# Designing a minibinder against CusR

The target is CusR, a DNA-binding transcriptional activator from Pseudomonadota, and the sequence used here may represent one domain of it. Its binding site combines an exposed strand with a neighbouring helical surface, where hydrophobic residues lie among charged and polar ones.

Target sequence: MTRGATRITLTSKEFTLLEFFLRHQGEVLPRSLIASQVWDMNFDSDTNAIDVAVKRLRAKIDNDFEPKLIQTVRGVGYMLEVPDGR

Starting binder, 65 residues: QPPPVTISARALRFRVRLTRRFRRKGERRLADRFIRFIRRLGIEEPDADFASEEELLAEFEKYIQ

Predicted structure:
Amino acid sequence: MTRGATRITLTSKEFTLLEFFLRHQGEVLPRSLIASQVWDMNFDSDTNAIDVAVKRLRAKIDNDFEPKLIQTVRGVGYMLEVPDGR
Amino acid sequence: QPPPVTISARALRFRVRLTRRFRRKGERRLADRFIRFIRRLGIEEPDADFASEEELLAEFEKYIQ
């Protein structure tokens, strides 16, 4: 029985995406870089999969929690940022 | 199909801060080992939870000893 801790279950892909963000905390990661490093895919109709995966990851780790970790950088990609500025 | 990884919301936050601390100290190899440790823990012990960063760090230190 949990003692107030919320458990979060990530698919292997979602966790791999999180690991990539953690290794690059504070770096803006272009969607193409995420696609190549986390998914083994070329630039084609599957780039929407990146946005869907980030949305699913946010739903699990950010939407119900503060501070938010994952930031959208309009026109570029995504960044995981530690709230204290580094 | 690879197995899912389970972590507590608290452990996720501790993981973010500890990984940053290792990187700030220039201990990138420890940061990488810590990330691997957390993945392994979330697969093998999905019920594990930690009340503090210190508890999580202590478990990591056992793992690397």

Structures and outcomes alike are computed rather than measured, with each change judged by the score that a structure prediction model gives the interface.

The binder's first strand pairs with target Ile8 and Leu10. Its first helix lies across target Leu22, Ile61 and Val82, and its second faces target Phe15, Glu19 and Arg23. All substitutions are in the binder. Each variant is made from the running best, initially the starting design, and only a superior variant is carried forward.

1. P4I is inferior by the score. Binder Pro4, in the loop before the first strand, only grazes target Thr9, Leu10 and Ser12, yet with isoleucine the binder cannot be placed reliably. Proline's rigidity may help position the strand.

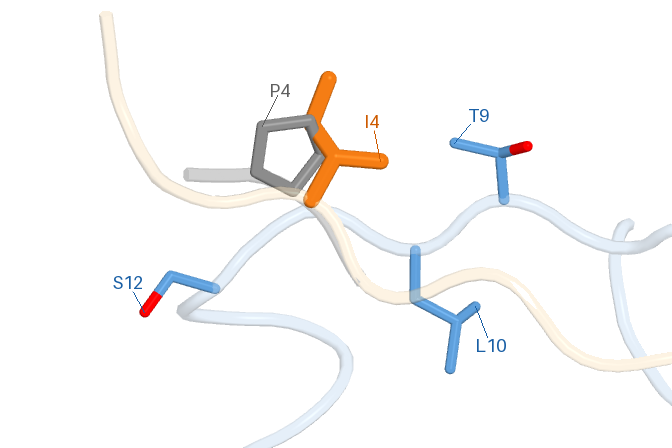
P4I beside target Thr9, Leu10 and Ser12, with the old side chain gray, the new one orange and target residues blue. Throughout, dashed lines are the polar contacts of just the one model drawn; the text counts only contacts that most of the models share.

2. R39L also proves inferior. From the second helix, binder Arg39 rests against target Phe15, hydrogen bonds to target Thr16 and forms a salt bridge with target Glu19. Leucine can make neither polar interaction, which may be why the modelled complex becomes uncertain.

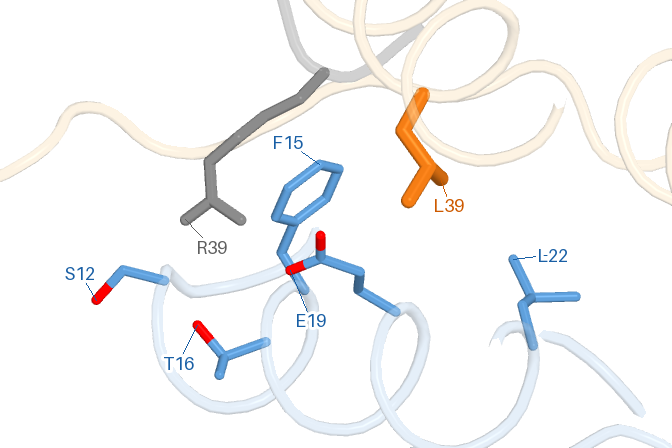
R39L with target Phe15, Thr16 and Glu19.

3. R24N leaves the score about level. Binder Arg24, in the first helix, forms a salt bridge with target Asp84, whereas asparagine finds no lasting contact. The bridge seems dispensable here, but with nothing gained, arginine stays.

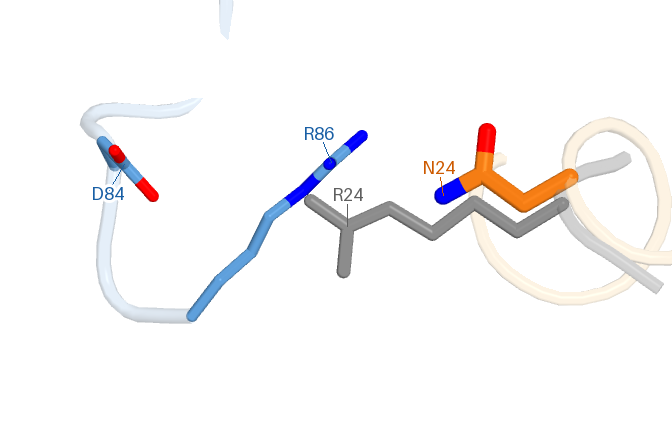
R24N near target Asp84 and Arg86.

4. R23L is superior by the score and becomes the running best. Binder Arg23, in the first helix, hydrogen bonds to the backbone of target Gln25; leucine instead lies against the target's own Arg23. Elsewhere, binder Arg20 loses its packing with target Val82. The gain may come from offering a nonpolar surface to the target arginine's hydrocarbon stem.

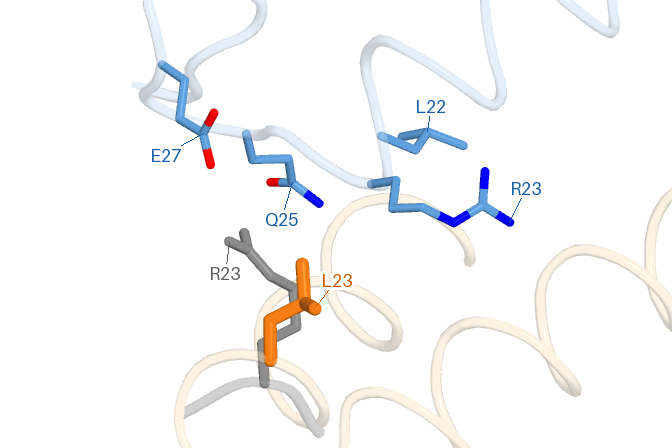
R23L with target Leu22, Arg23, Gln25 and Glu27.

5. T19A scores on a par with the running best and is not kept. In the first helix, binder Thr19 touches target Leu22, while alanine merely brushes target Gln25. Binder Arg15 loses contact with target Phe15 and Leu22, but binder Ile35 picks up that leucine, perhaps compensating.

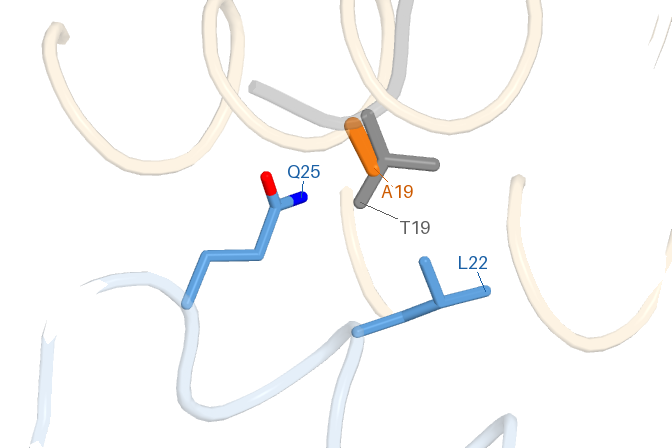
T19A beside target Leu22 and Gln25.

6. P3S/A9E/R20F is far inferior, yielding no dependable model of the complex. Binder Pro3, in the opening loop, and Arg20, in the first helix, have only glancing contacts beforehand. Binder Ala9, at that helix's start, shares a backbone hydrogen bond with target Thr6 and nestles against target Ile8 and Phe65. Glutamate may suit these hydrophobic neighbours poorly, but the three effects cannot be separated.

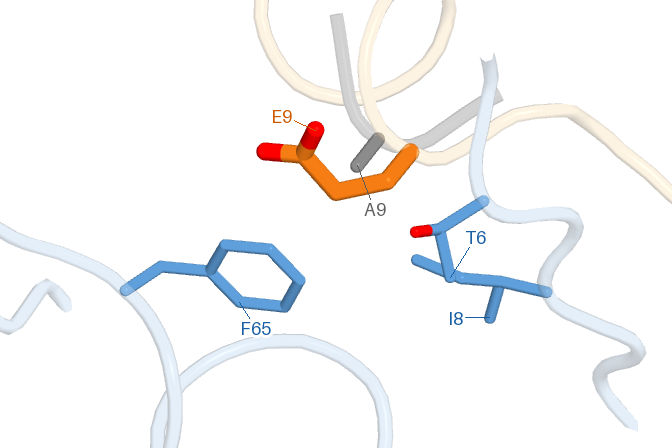
A9E with target Thr6, Ile8 and Phe65.

7. With T6Y, the design is inferior by the score. Binder Thr6, on the first strand, leans on target Arg7 and hydrogen bonds to target Thr9. Tyrosine touches both but loses the bond, and target Arg7 trades a hydrogen bond to binder Ala48 for a salt bridge with binder Asp47. Threonine's hydroxyl, close to the backbone, probably fits better across the paired strands.

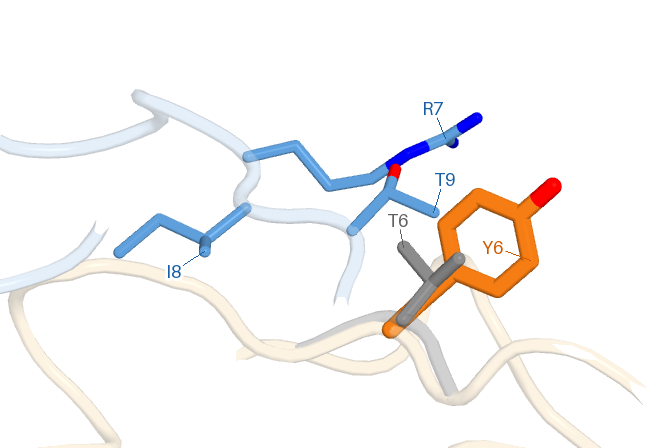
T6Y alongside target Arg7, Ile8 and Thr9.

8. V5T/T19I/D49N is inferior by a wide margin, and the binder's placement becomes uncertain. In the running best, binder Val5 pairs its strand backbone with target Leu10 and contacts target Phe15, binder Thr19 meets target Leu22, and the binder's loop residue Asp49 skims target Ala5 and Arg7. A hydroxyl beside the phenylalanine could be costly, though no substitution is isolated.

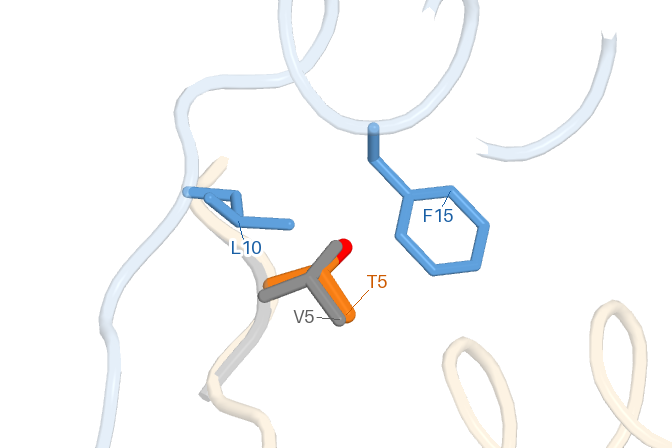
V5T beside target Leu10 and Phe15.

9. R20H is far inferior by the score. Binder Arg20 lightly touches target Gln25 and Val82, and histidine has similarly faint contact with target Gln25 and Asp84. These contacts do not explain so large a loss.

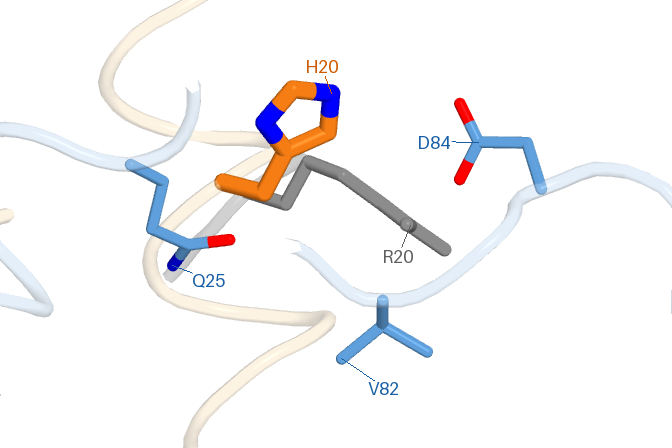
R20H near target Gln25, Val82 and Asp84.

10. I7F is superior and joins R23L in the running best. Like isoleucine, this first-strand phenylalanine shares a backbone hydrogen bond with target Ile8, but it also packs against target Ile8, Leu10 and Phe15. Binder Arg20 regains target Val82, while binder Arg15 loses target Phe15 and Leu22. The ring likely fills the hydrophobic space between the target's strand and helix more completely.

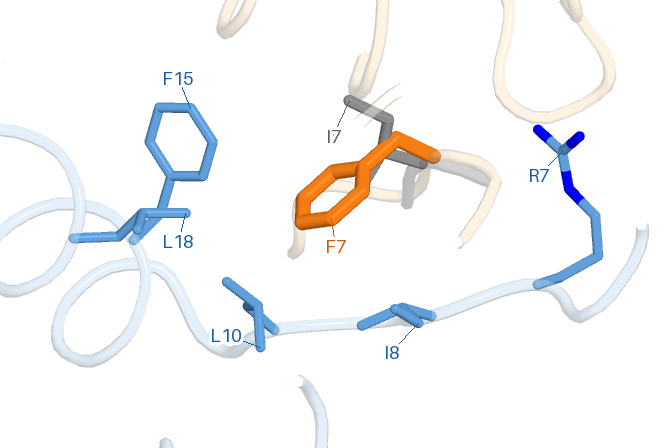
I7F among target Ile8, Leu10, Phe15 and Leu18.

11. S8I makes little difference to the score and is set aside. Binder Ser8, on the first strand, hardly reaches the target. Isoleucine adds contact with target Ala5, but binder Phe7 loses target Phe15, and the binder loop at target Arg7 exchanges backbone hydrogen bonds for a salt bridge. Gains and losses may cancel.

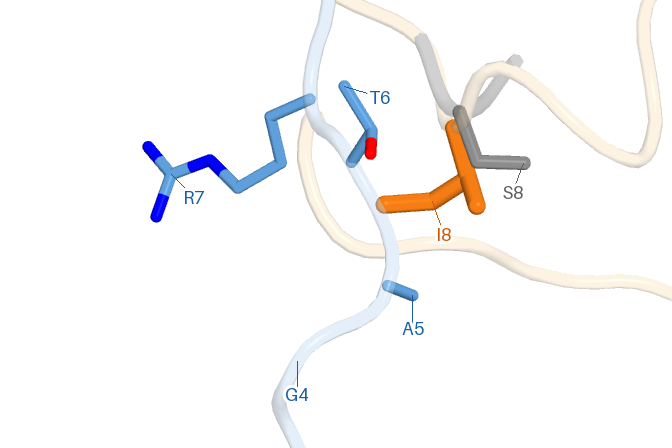
S8I alongside target Gly4, Ala5, Thr6 and Arg7.

12. R39L, now made in the design carrying I7F/R23L, is far inferior. Leucine touches target Phe15 and Glu19 but gives up the salt bridge and the hydrogen bonds to target Ser12 and Thr16. Binder Thr19, Leu23 and Ile38 also lose packing, although binder Thr6 and Arg13 gain contacts. Nonpolar contact alone appears insufficient at this position.

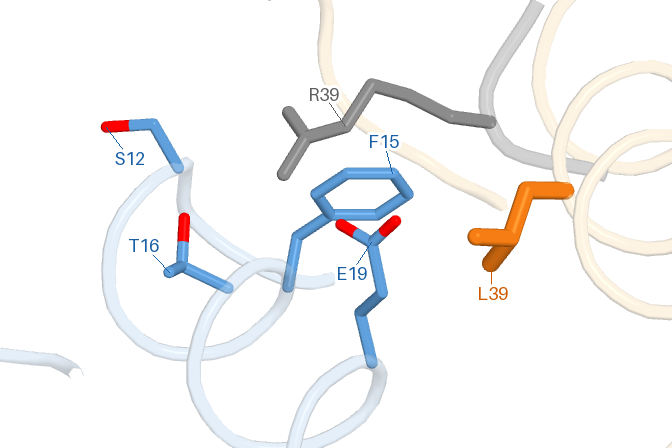
R39L with target Ser12, Phe15, Thr16 and Glu19.

13. R39D is likewise far inferior by the score. Aspartate still touches target Phe15, but it loses arginine's polar bonds and brings a negative charge close to target Glu19. Binder Ile38 also slips off target Phe15. Together with the leucine variants, this suggests a need for a long, positive hydrogen bond donor.

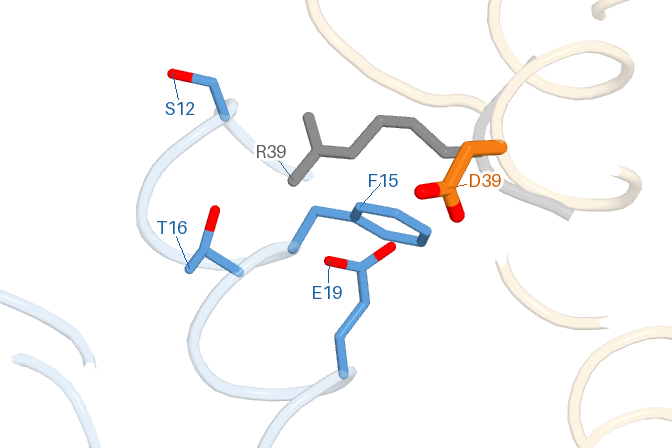
R39D with target Ser12, Phe15, Thr16 and Glu19.

14. L12M is roughly equivalent to the running best, so leucine stays. Both side chains reach from the first helix to target Ile61 and Leu69. Methionine adds target Leu18, while binder Arg13 loses its contacts with target Pro67 and Leu69. This patch seems to accept either hydrophobic residue.

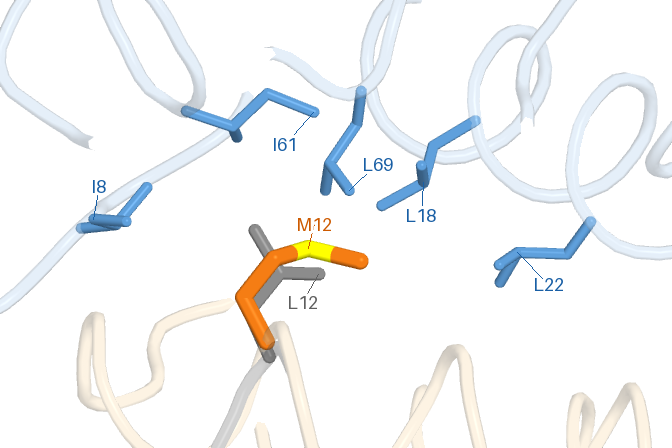
L12M among target Leu18, Ile61 and Leu69.

15. A9P leaves the score essentially unchanged and is not adopted. Proline has no amide hydrogen, and the backbone bond to target Thr6 disappears. It packs against that threonine instead and keeps target Ile8 and Phe65. Proline often fits at the start of a helix, which may explain the tolerance.

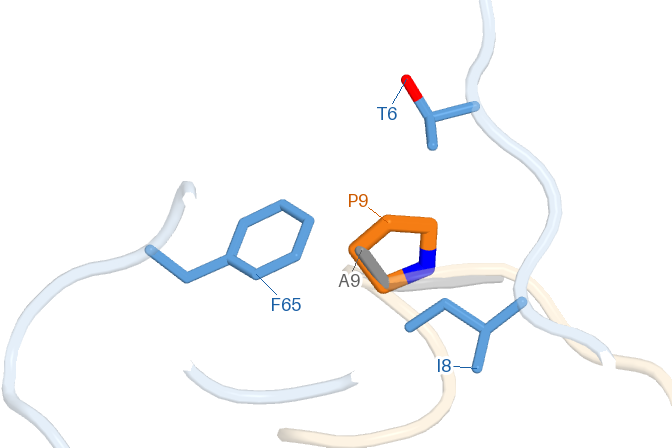
A9P with target Thr6, Ile8 and Phe65.

16. R20E/D32Y/D49F is far inferior by the score. Binder Glu20 keeps arginine's contact with target Val82 but not with target Asp84, which also loses its bridge to binder Arg24. In the second helix, binder Tyr32 replaces a salt bridge to target Arg23 with packing, and binder Phe49 settles on target Ala5. Poorer charge matching is a plausible cause, but no single substitution can be blamed.

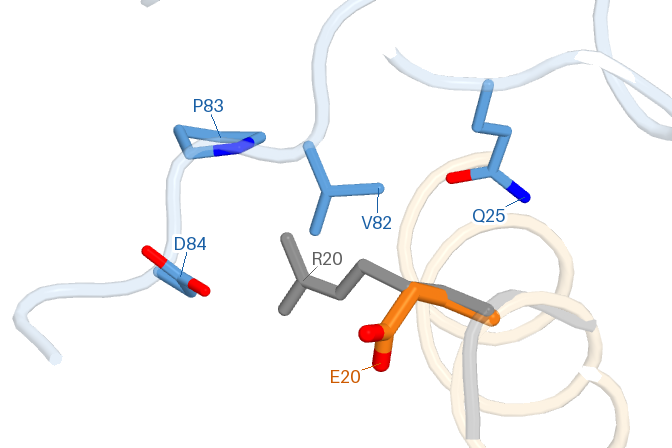
R20E near target Gln25, Val82, Pro83 and Asp84.

17. F7D is inferior by a large margin, with no reliable arrangement of the two chains. It swaps the ring lying against target Ile8, Leu10 and Phe15 for a short, charged side chain. Lost packing and the cost of burying a carboxylate probably both contribute.

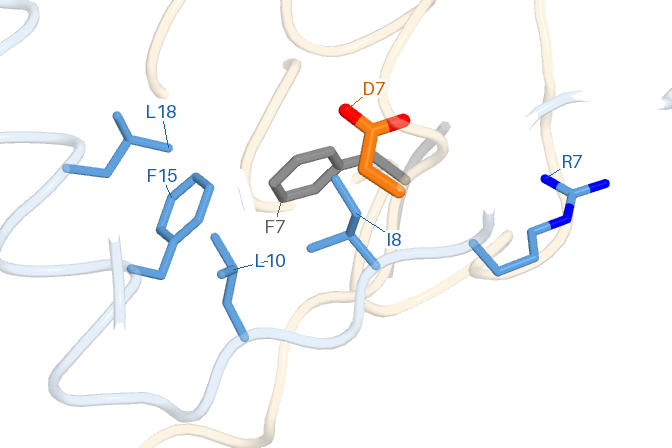
F7D among target Ile8, Leu10, Phe15 and Leu18.

18. T19V/L23R/I38F is superior by the score and becomes the running best. In the second helix, binder Phe38 extends isoleucine's contact with target Phe15 to target Leu18 and Leu22. Binder Val19 only grazes target Leu22, and binder Val16 loses it. The restored binder Arg23 hydrogen bonds to the backbone of target Arg23 and Gln25, rests on target His24 and forms a salt bridge with target Glu27. Binder Arg13 gains bonds to target Ile61 and Asp62. Broader packing and added polar contacts may both help, but their shares are unknown, and leucine was preferred at binder position 23 when changed alone.

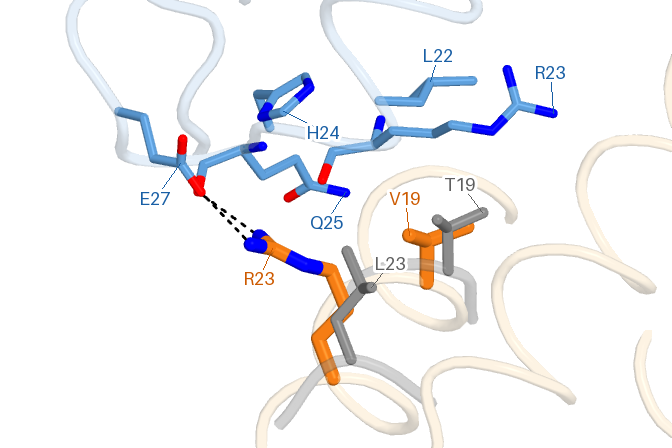
L23R and T19V with target Leu22, Arg23, His24, Gln25 and Glu27.

This last variant is the best overall. It differs from the start by I7F/T19V/I38F, is far superior to it by the score, and has a confidently predicted interface.

Final binder: QPPPVTFSARALRFRVRLVRRFRRKGERRLADRFIRFFRRLGIEEPDADFASEEELLAEFEKYIQ

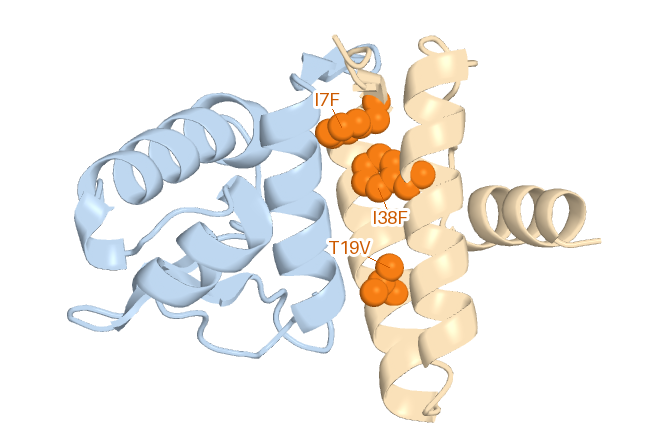
The whole final complex, with the target pale blue, the binder pale orange and the side chains changed by I7F/T19V/I38F as orange spheres.

The predictions favor a binder that pairs its backbone with the target's strand through positions 5 and 7 and covers the hydrophobic surface around target Phe15. Phenylalanine is the best residue tried at binder position 7, while support for phenylalanine at 38 comes only from a combined variant. Binder Leu12 and Val16 extend the nonpolar contact toward target Ile61, Leu69 and Val82.

Around this core, the predictions favor binder Arg39 facing target Thr16 and Glu19, along with binder Pro4, Thr6 and Arg20. Binder Asp32 complements target Arg23, though it is never tested alone. Binder positions 8, 9, 12, 19 and 24 each tolerate the single substitution tried, and position 23 can hold leucine or arginine. The changes to avoid are aspartate at 7, leucine or aspartate at 39, histidine at 20, tyrosine at 6 and isoleucine at 4.